The site on this VRR-NUC domain-containing protein poses a problem of mixed chemistry. It offers a hydrophobic patch, largely leucine and methionine, with an aspartate on one side and an arginine on the other, so a binder has to cover a greasy surface while accommodating two opposite charges. Every structure and binding outcome described here comes from computation, not measurement.

Target sequence: MTTLSATGRLPAGHPIHTLTEKQLQGTITDMATLLGWRWFHVHDSRRSPAGFPDLVLVHPGQGRTLWRELKTAKGRVSPDQKVWLADLVAAGEDADVWRPADLASGRVLAELRGQG

The starting design is a 71-residue minibinder: NRRKILRKLISDFIIISQLTKEFLKKLEKFEAKGKDESEEGKKEKERLIKMGRKIFVKVMIFQADLSDFLN

Predicted complex (target, then binder):
Amino acid sequence: MTTLSATGRLPAGHPIHTLTEKQLQGTITDMATLLGWRWFHVHDSRRSPAGFPDLVLVHPGQGRTLWRELKTAKGRVSPDQKVWLADLVAAGEDADVWRPADLASGRVLAELRGQG
Amino acid sequence: NRRKILRKLISDFIIISQLTKEFLKKLEKFEAKGKDESEEGKKEKERLIKMGRKIFVKVMIFQADLSDFLN
């Protein structure tokens, strides 16, 4: 099927799948800003509890808060990160991982628009 | 209402077109100067990368908005 660009999906071979974590973060936070989100990205993880999520986003208009760990395509989620994400979810928070594939598929954008 | 949504889509497309034209003009000028490994050259390269990223993000949002409007 070749209808992907009209639906906001990017092809599997698109260079977006090779983004570094910093590039992924920059693209996502630019997108979030344009969609009305306030966000905070942890600059120095050494001053945070082990595994604390890298990115928190708040959209008052939608009444939503997102907690997101950003990873490259091959990046591993550490055990401490998994515990934090699971605990946030158990506490009723929207916590998950975003990878370049999630940007490419349109999943990140859908979640930021409240359609996820 | 659909008229307001359509006007916004048209406005967003015009803005993307204007940003793309400005970006390409600056990219051509940067290319014409040849390699510039100075701090000024590196900063301009970073600016161009950020401009390209901004345009990319706006296009992604526009495509999603257009898809919603048509469906």
């Amino acid at each position: 099927m070749t209808t992907l660009s009209a639906t906001g999906r990017l092809p599997a071979g698109h260079p977006i799948h090779t983004l570094t974590e910093k590039q992924l973060q920059g693209t996502i936070t630019d997108m979030a800003t344009l969609l009305g989100w306030r966000w905070f990205h942890v600059h120095d993880s050494r001053r945070s509890p082990a595994g604390f999520p890298d990115l928190v986003l708040v959209h008052p208009g939608q009444g939503r808060t997102l907690w997101r760990e950003l990873k490259t395509a091959k990046g591993r989620v550490s055990p401490d990160q998994k515990v934090w994400l699971a605990d946030l979810v158990a506490a009723g928070e929207d916590a998950d991982v975003w990878r370049p594939a999630d940007l490419a598929s349109g999943r990140v954008l859908a979640e930021l628009r409240g359609q996820g | 209402n659909r008229r307001k949504i359509l006007r916004k889509l048209i406005s967003d497309f015009i803005i993307i077109s204007q940003l793309t034209k400005e970006f390409l003009k600056k990219l051509e000028k940067f290319e014409a100067k040849g390699k510039d490994e100075s701090e000024e050259g590196k900063k301009e390269k970073e600016r161009l990368i950020k401009m390209g990223r901004k345009i990319f993000v706006k296009v992604m949002i526009f495509q999603a908005d257009l898809s919603d409007f048509l469906n």

It meets the target with its second helix. Binder residues F56, V57, M60, I61 and A64 cover the patch, while R53 pairs with the target's D30, and D65 and D68 with the target's R113. Edited positions always belong to the binder, and each mutant is made from, and compared with, the best design so far.

The first mutant, D to N at position 65, ranks about level with the start and is not kept. A salt bridge to the target's R113 becomes a hydrogen bond, suggesting that a neutral polar partner can serve here.

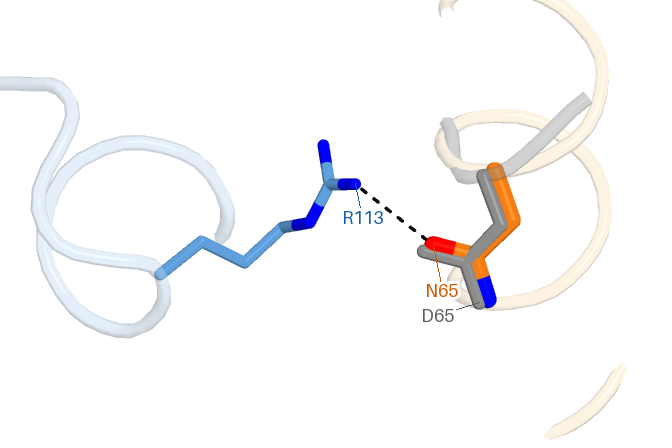
D to N at position 65 beside target R113, with the old side chain gray, the new one orange and the target residue blue. Only one of the repeated predictions is pictured each time, with dashes for its possible hydrogen bonds; the text follows the consensus of the predictions, so the two can differ.

Combining F to Y at position 56, V to H at position 57 and M to L at position 60 gives a mutant expected to be a far weaker binder. The original residues cover target I16, T27, D30, M31, L34 and L103, and their replacements cannot be placed reliably. Added polarity over the patch may be costly, but no single edit can be blamed.

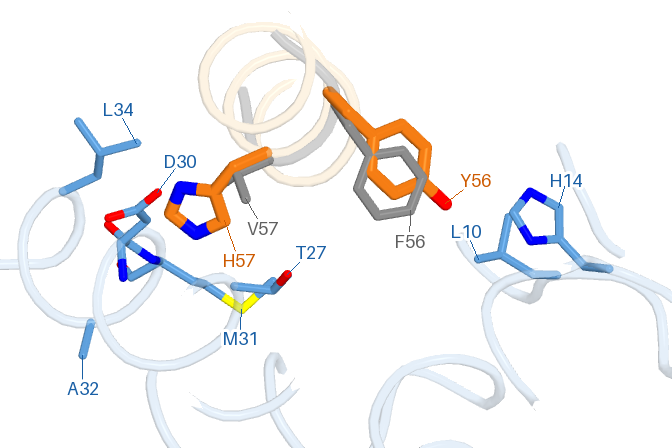
F to Y at position 56 and V to H at position 57, overlaid on the earlier pose near target T27, D30, M31 and L34.

R to K at position 53 comes out far behind in the prediction. Arginine lies against the target's G26 and T27 and pairs with D30, whereas lysine yields no dependable pose. Since the charge is preserved, arginine's reach or broad guanidinium group may be what matters in this design.

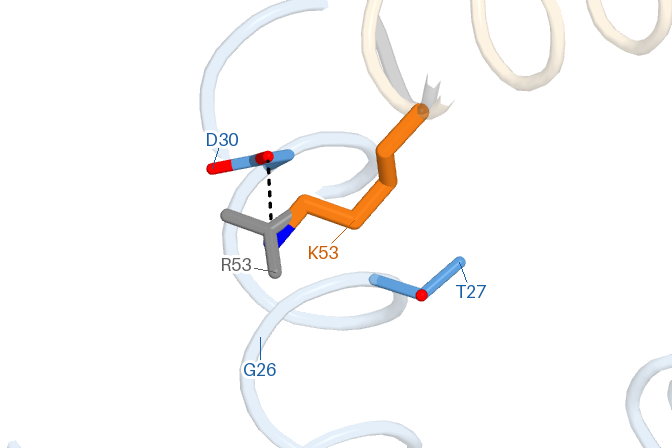
R to K at position 53, with target G26, T27 and D30.

With I to V at position 61, the ranking hardly moves, and isoleucine stays. Both side chains rest on the target's L34 and L35, so the extra carbon appears dispensable.

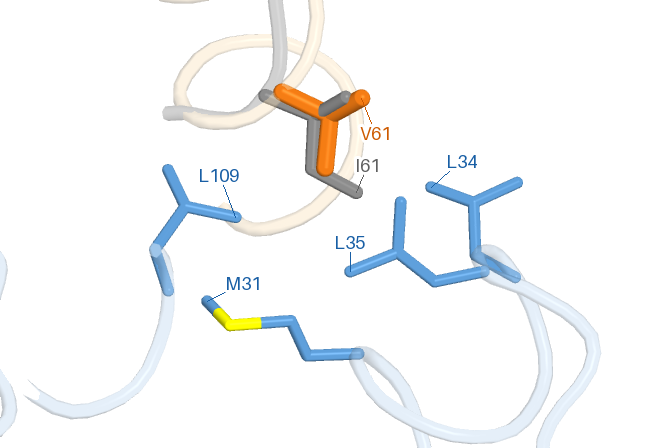
I to V at position 61, with target L34 and L35.

A to D at position 64 also comes out about even and is set aside. Aspartate keeps alanine's contact with target L109 and forms a salt bridge to R113, while binder V57 gains target T27. Binder D68 loses its own bridge to R113, so one ion pair may simply replace another.

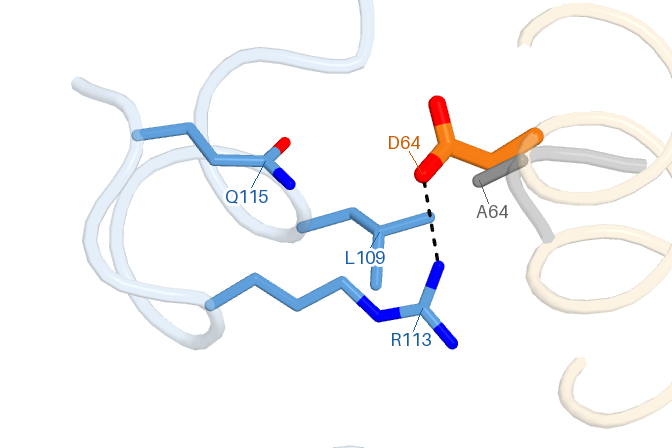
A to D at position 64, near target L109 and R113.

The mutant with I to L at position 61 ranks lower. Isoleucine's packing against target L34 and L35 gives way to an uncertain pose. Because valine is tolerated, this position seems to prefer branching next to the backbone.

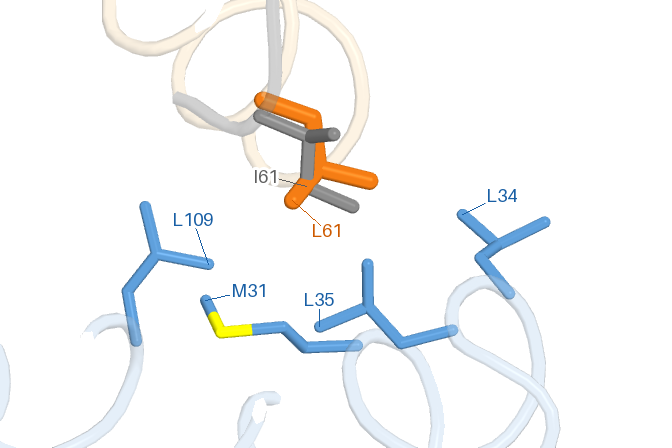
I to L at position 61, among target M31, L34, L35 and L109.

D to V at position 65 is expected to make a weaker binder. Valine only grazes the target's R113, and unlike aspartate or asparagine it has no polar group to offer, a plausible reason for the loss.

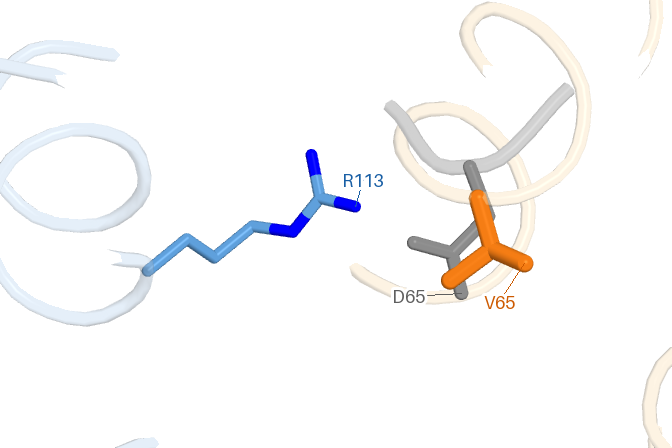
D to V at position 65, beside target R113.

A to L at position 64 comes out behind in the prediction. Leucine reaches beyond target L109 to G8 and G106, but the binder shifts. Although its V57 gains target T27, its I61 leaves target L34 and L35 for L109, and its D68 loses target R113. The added bulk seems to displace useful contacts.

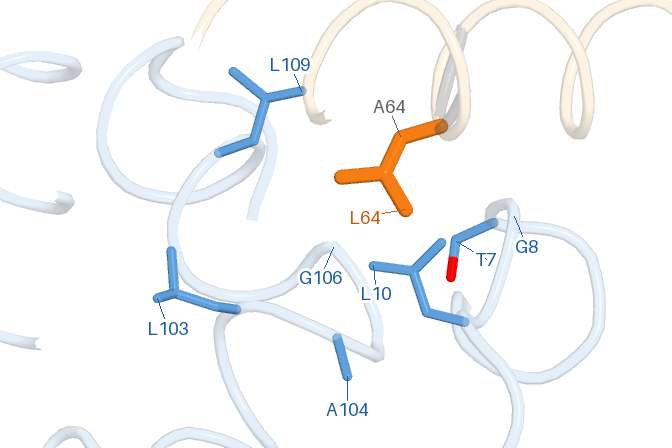
A to L at position 64, with the old binder overlaid on the new pose near target G8, G106 and L109.

I to W at position 49 ranks higher, and this mutant becomes the best design so far. Isoleucine makes no lasting contact, whereas tryptophan lies against the target's Q23. The large ring probably spans a gap that the shorter side chain cannot, extending the interface along the helix.

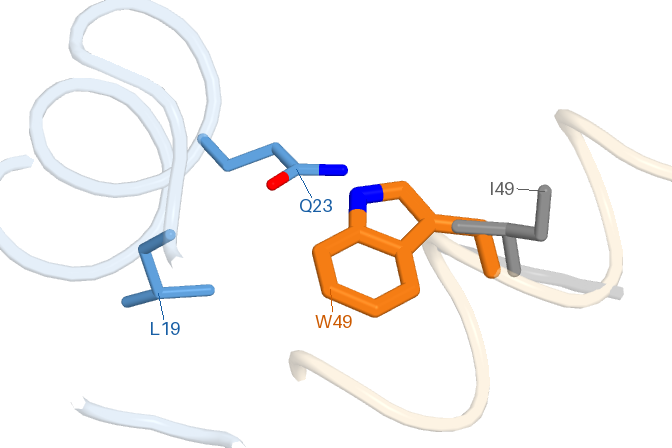
I to W at position 49, with target L19 and Q23.

Together, R to F at position 53, F to R at position 56 and I to T at position 61 rank far lower. None of the new residues has a trustworthy placement. The mutant removes the partner of target D30, puts a charge where a ring met I16 and T27, and brings a hydroxyl to the position facing L34 and L35. Any of these could contribute.

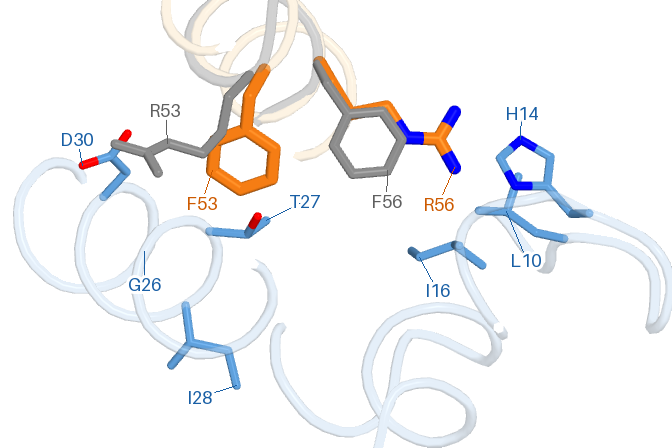
R to F at position 53 and F to R at position 56, overlaid on the earlier pose near target I16, T27 and D30.

A weaker binder is expected from V to L at position 57, Q to Y at position 63 and S to K at position 67. Leucine adds target T27 to valine's contacts with D30 and M31, while positions 63 and 67 stay off the interface. Binder K58 gains target L34, but W49 loses target Q23 and F56 loses target I16 and T27. Those lost aromatic contacts may outweigh the gains.

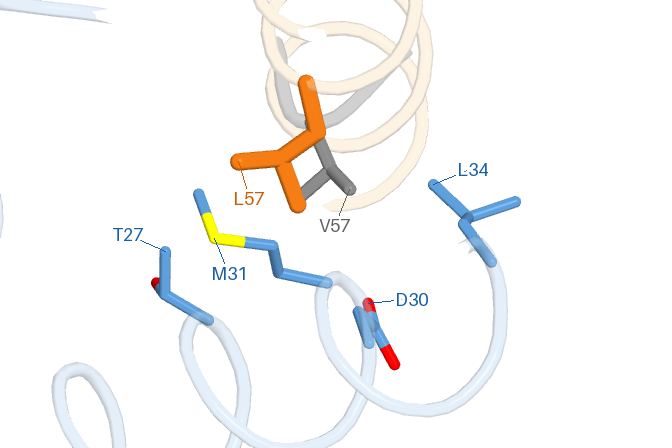
V to L at position 57, with target T27, D30 and M31.

The mutant carrying M to Y at position 60, Q to L at position 63 and A to T at position 64 ranks lower. Methionine lay against target M31 and L103; tyrosine meets M31 and L109 and hydrogen-bonds to the L103 backbone. Position 64 moves from target R113, its contact in the best design so far, to L109, and position 63 remains unengaged. In the altered pose, binder K54 and K58 reach target D30 and L34, but binder W49 and F56 again lose their contacts, a possible cause of the drop.

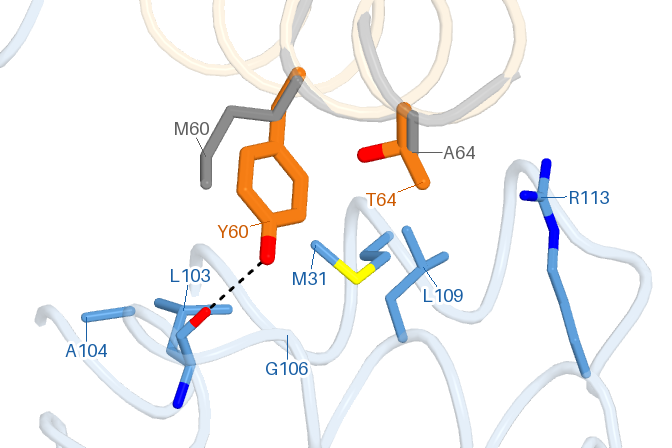
M to Y at position 60 and A to T at position 64, with the old binder overlaid on the new pose near target M31, L103, L109 and R113.

R to E at position 47, W to L at position 49 and R to Q at position 53 come out far behind in the prediction. Position 47 has no steady contact either way, and leucine gives up target Q23. Glutamine hydrogen-bonds to target G26, T27 and D30, but these bonds apparently cannot offset the combined edits, which remove both a ring and a salt bridge.

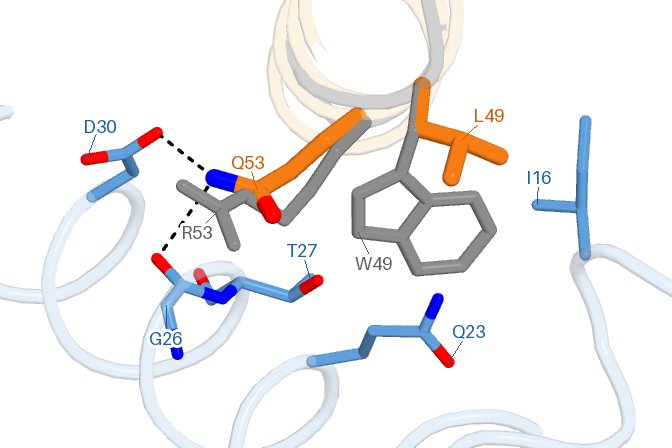
W to L at position 49 and R to Q at position 53, with the old binder overlaid on the new pose near target Q23, G26, T27 and D30.

W to Q at position 49, R to N at position 53 and A to W at position 64 are expected to give a much weaker binder. The contact with target Q23 disappears, and hydrogen bonds to T27 and D30 replace the salt bridge. Position 64 leaves target R113 for R9, S105, G106 and L109. As the binder moves, its K58 gains target L34, its M60 loses target M31, and its I61 trades target L34 and L35 for M31. As with leucine, bulk at 64 may be disturbing the central packing.

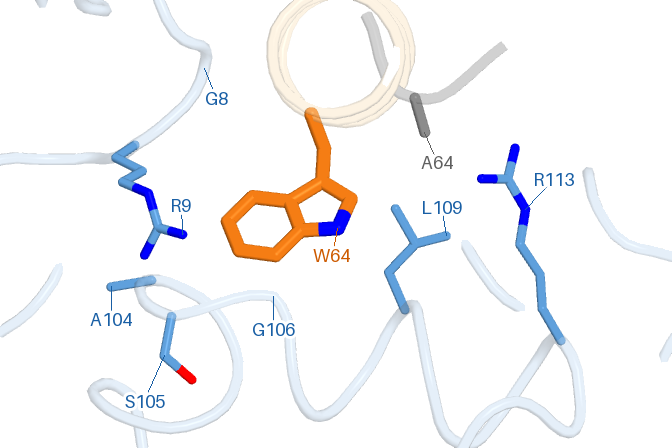
A to W at position 64, among target R9, S105, G106 and L109.

With E to I at position 22, F to W at position 56 and M to Q at position 60, the mutant comes out ahead in the prediction, and all three edits are carried forward. The pose adjusts, and position 56 keeps target T27 while exchanging I16 for L10, P11 and L103. Glutamine retains target M31 but not L103, and position 22, on the first helix, stays clear of the target. The broader ring reaching a target loop is an attractive explanation, though no mutant isolates it.

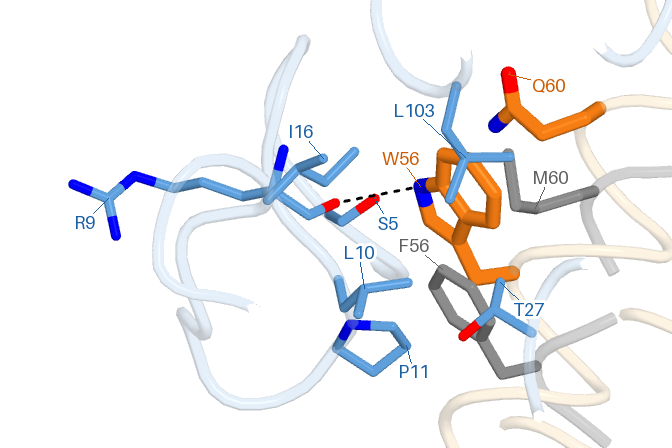
F to W at position 56 and M to Q at position 60, with target L10, P11, T27 and L103.

W to H at position 49, K to A at position 58 and D to Y at position 65 rank far lower. Tryptophan by now touches target H14, L19 and Q23, and histidine holds none of them. Tyrosine leans on target R113 without the salt bridge, and position 58 only brushes target L34 before and after. The binder also shifts, and its W56 loses target P11, so losses at both ends of the interface may add up.

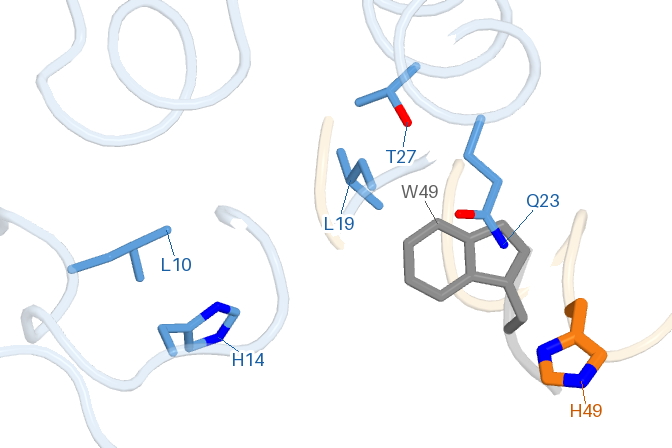
W to H at position 49, with target H14, L19 and Q23.

L to F at position 27 leaves the ranking essentially unchanged and is not adopted. On the binder's first helix, phenylalanine turns a marginal contact with target A12 into packing, apparently too peripheral to matter.

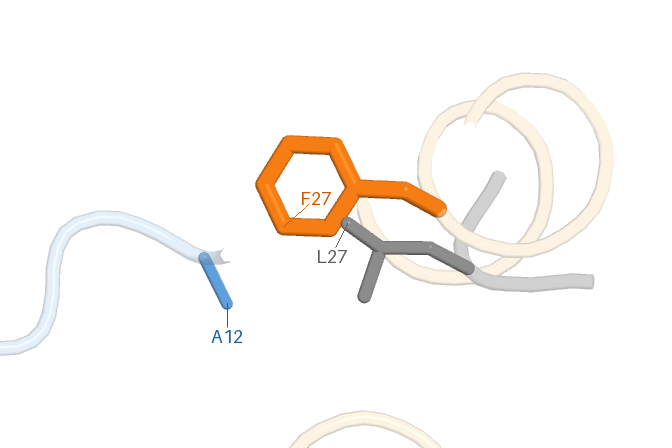
L to F at position 27, beside target A12.

R to G at position 53 comes out about even, so arginine stays. Glycine gives up target G26, T27 and D30, and as the pose changes, binder W56 loses target P11 and V57 loses target D30. However, binder K54 takes over the salt bridge to D30. That substitute, perhaps helped by the two tryptophans, may explain why arginine is dispensable here although lysine was so costly in the starting design.

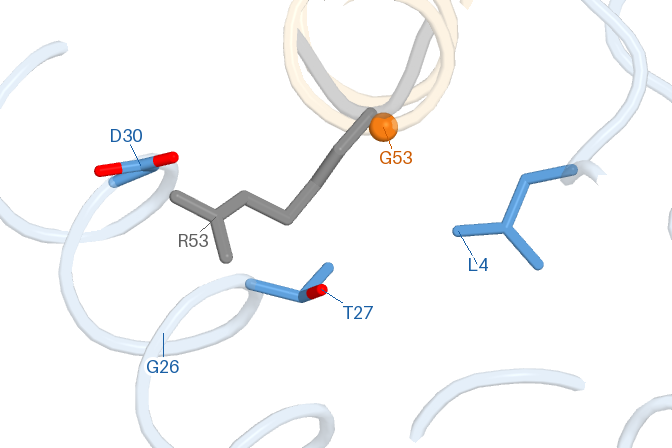
R to G at position 53, with target G26, T27 and D30.

D to E at position 65 ranks on a par with the best design so far and is not kept. The binder shifts, and glutamate scarcely reaches target R113. The contacts do not explain why losing this bridge is harmless with glutamate but costly with valine, though the surrounding designs differ.

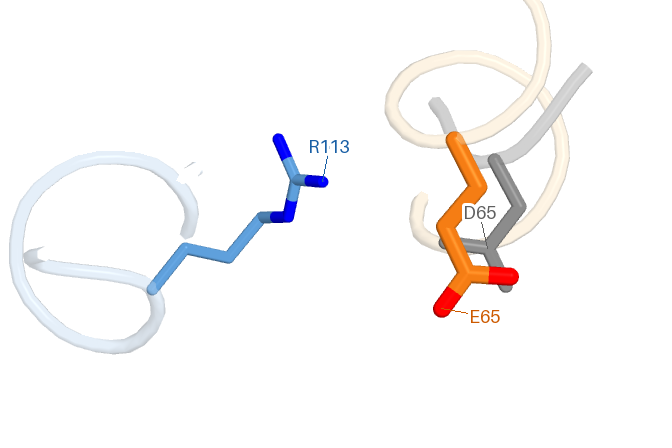
D to E at position 65, beside target R113.

The best design overall carries E to I at position 22, I to W at position 49, F to W at position 56 and M to Q at position 60. It ranks far higher than the start, and its interface is predicted with confidence.

Final sequence: NRRKILRKLISDFIIISQLTKIFLKKLEKFEAKGKDESEEGKKEKERLWKMGRKIWVKVQIFQADLSDFLN

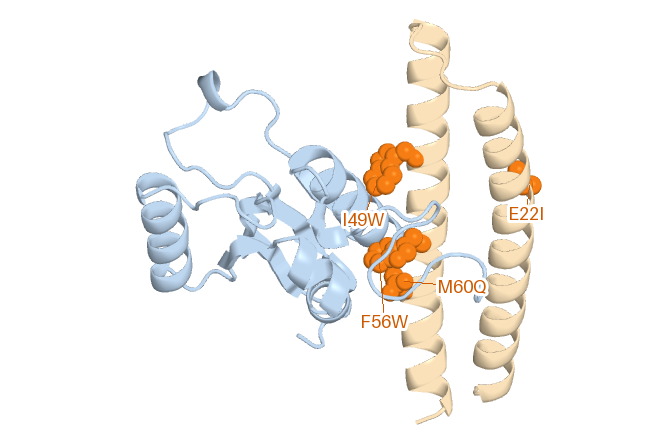
The final complex, with the target pale blue, the binder pale orange and side chains that differ from the start as orange spheres.

The predictions favor a binder helix with large aromatics at one end, compact hydrophobic residues in the middle and polar residues at the other end. Tryptophan at 49, the only edit shown to help on its own, covers target H14, L19 and Q23. Tryptophan at 56 covers target L10, P11, T27 and L103, with binder F23 also meeting P11. In the middle, valine at 57 and glutamine at 60 sit on target M31, and isoleucine or valine at 61 suits target L34 and L35.

For the charges, the predictions favor arginine at 53 opposite target D30, although binder K54 can stand in within the final design. Opposite target R113, they favor aspartate at 68 and an acid or amide at 65, with alanine or aspartate at 64. They disfavor lysine at 53, leucine at 61, bulky hydrophobic residues at 64 and valine at 65, as well as combinations of edits that remove the rings at 49 and 56 or pull them off the target.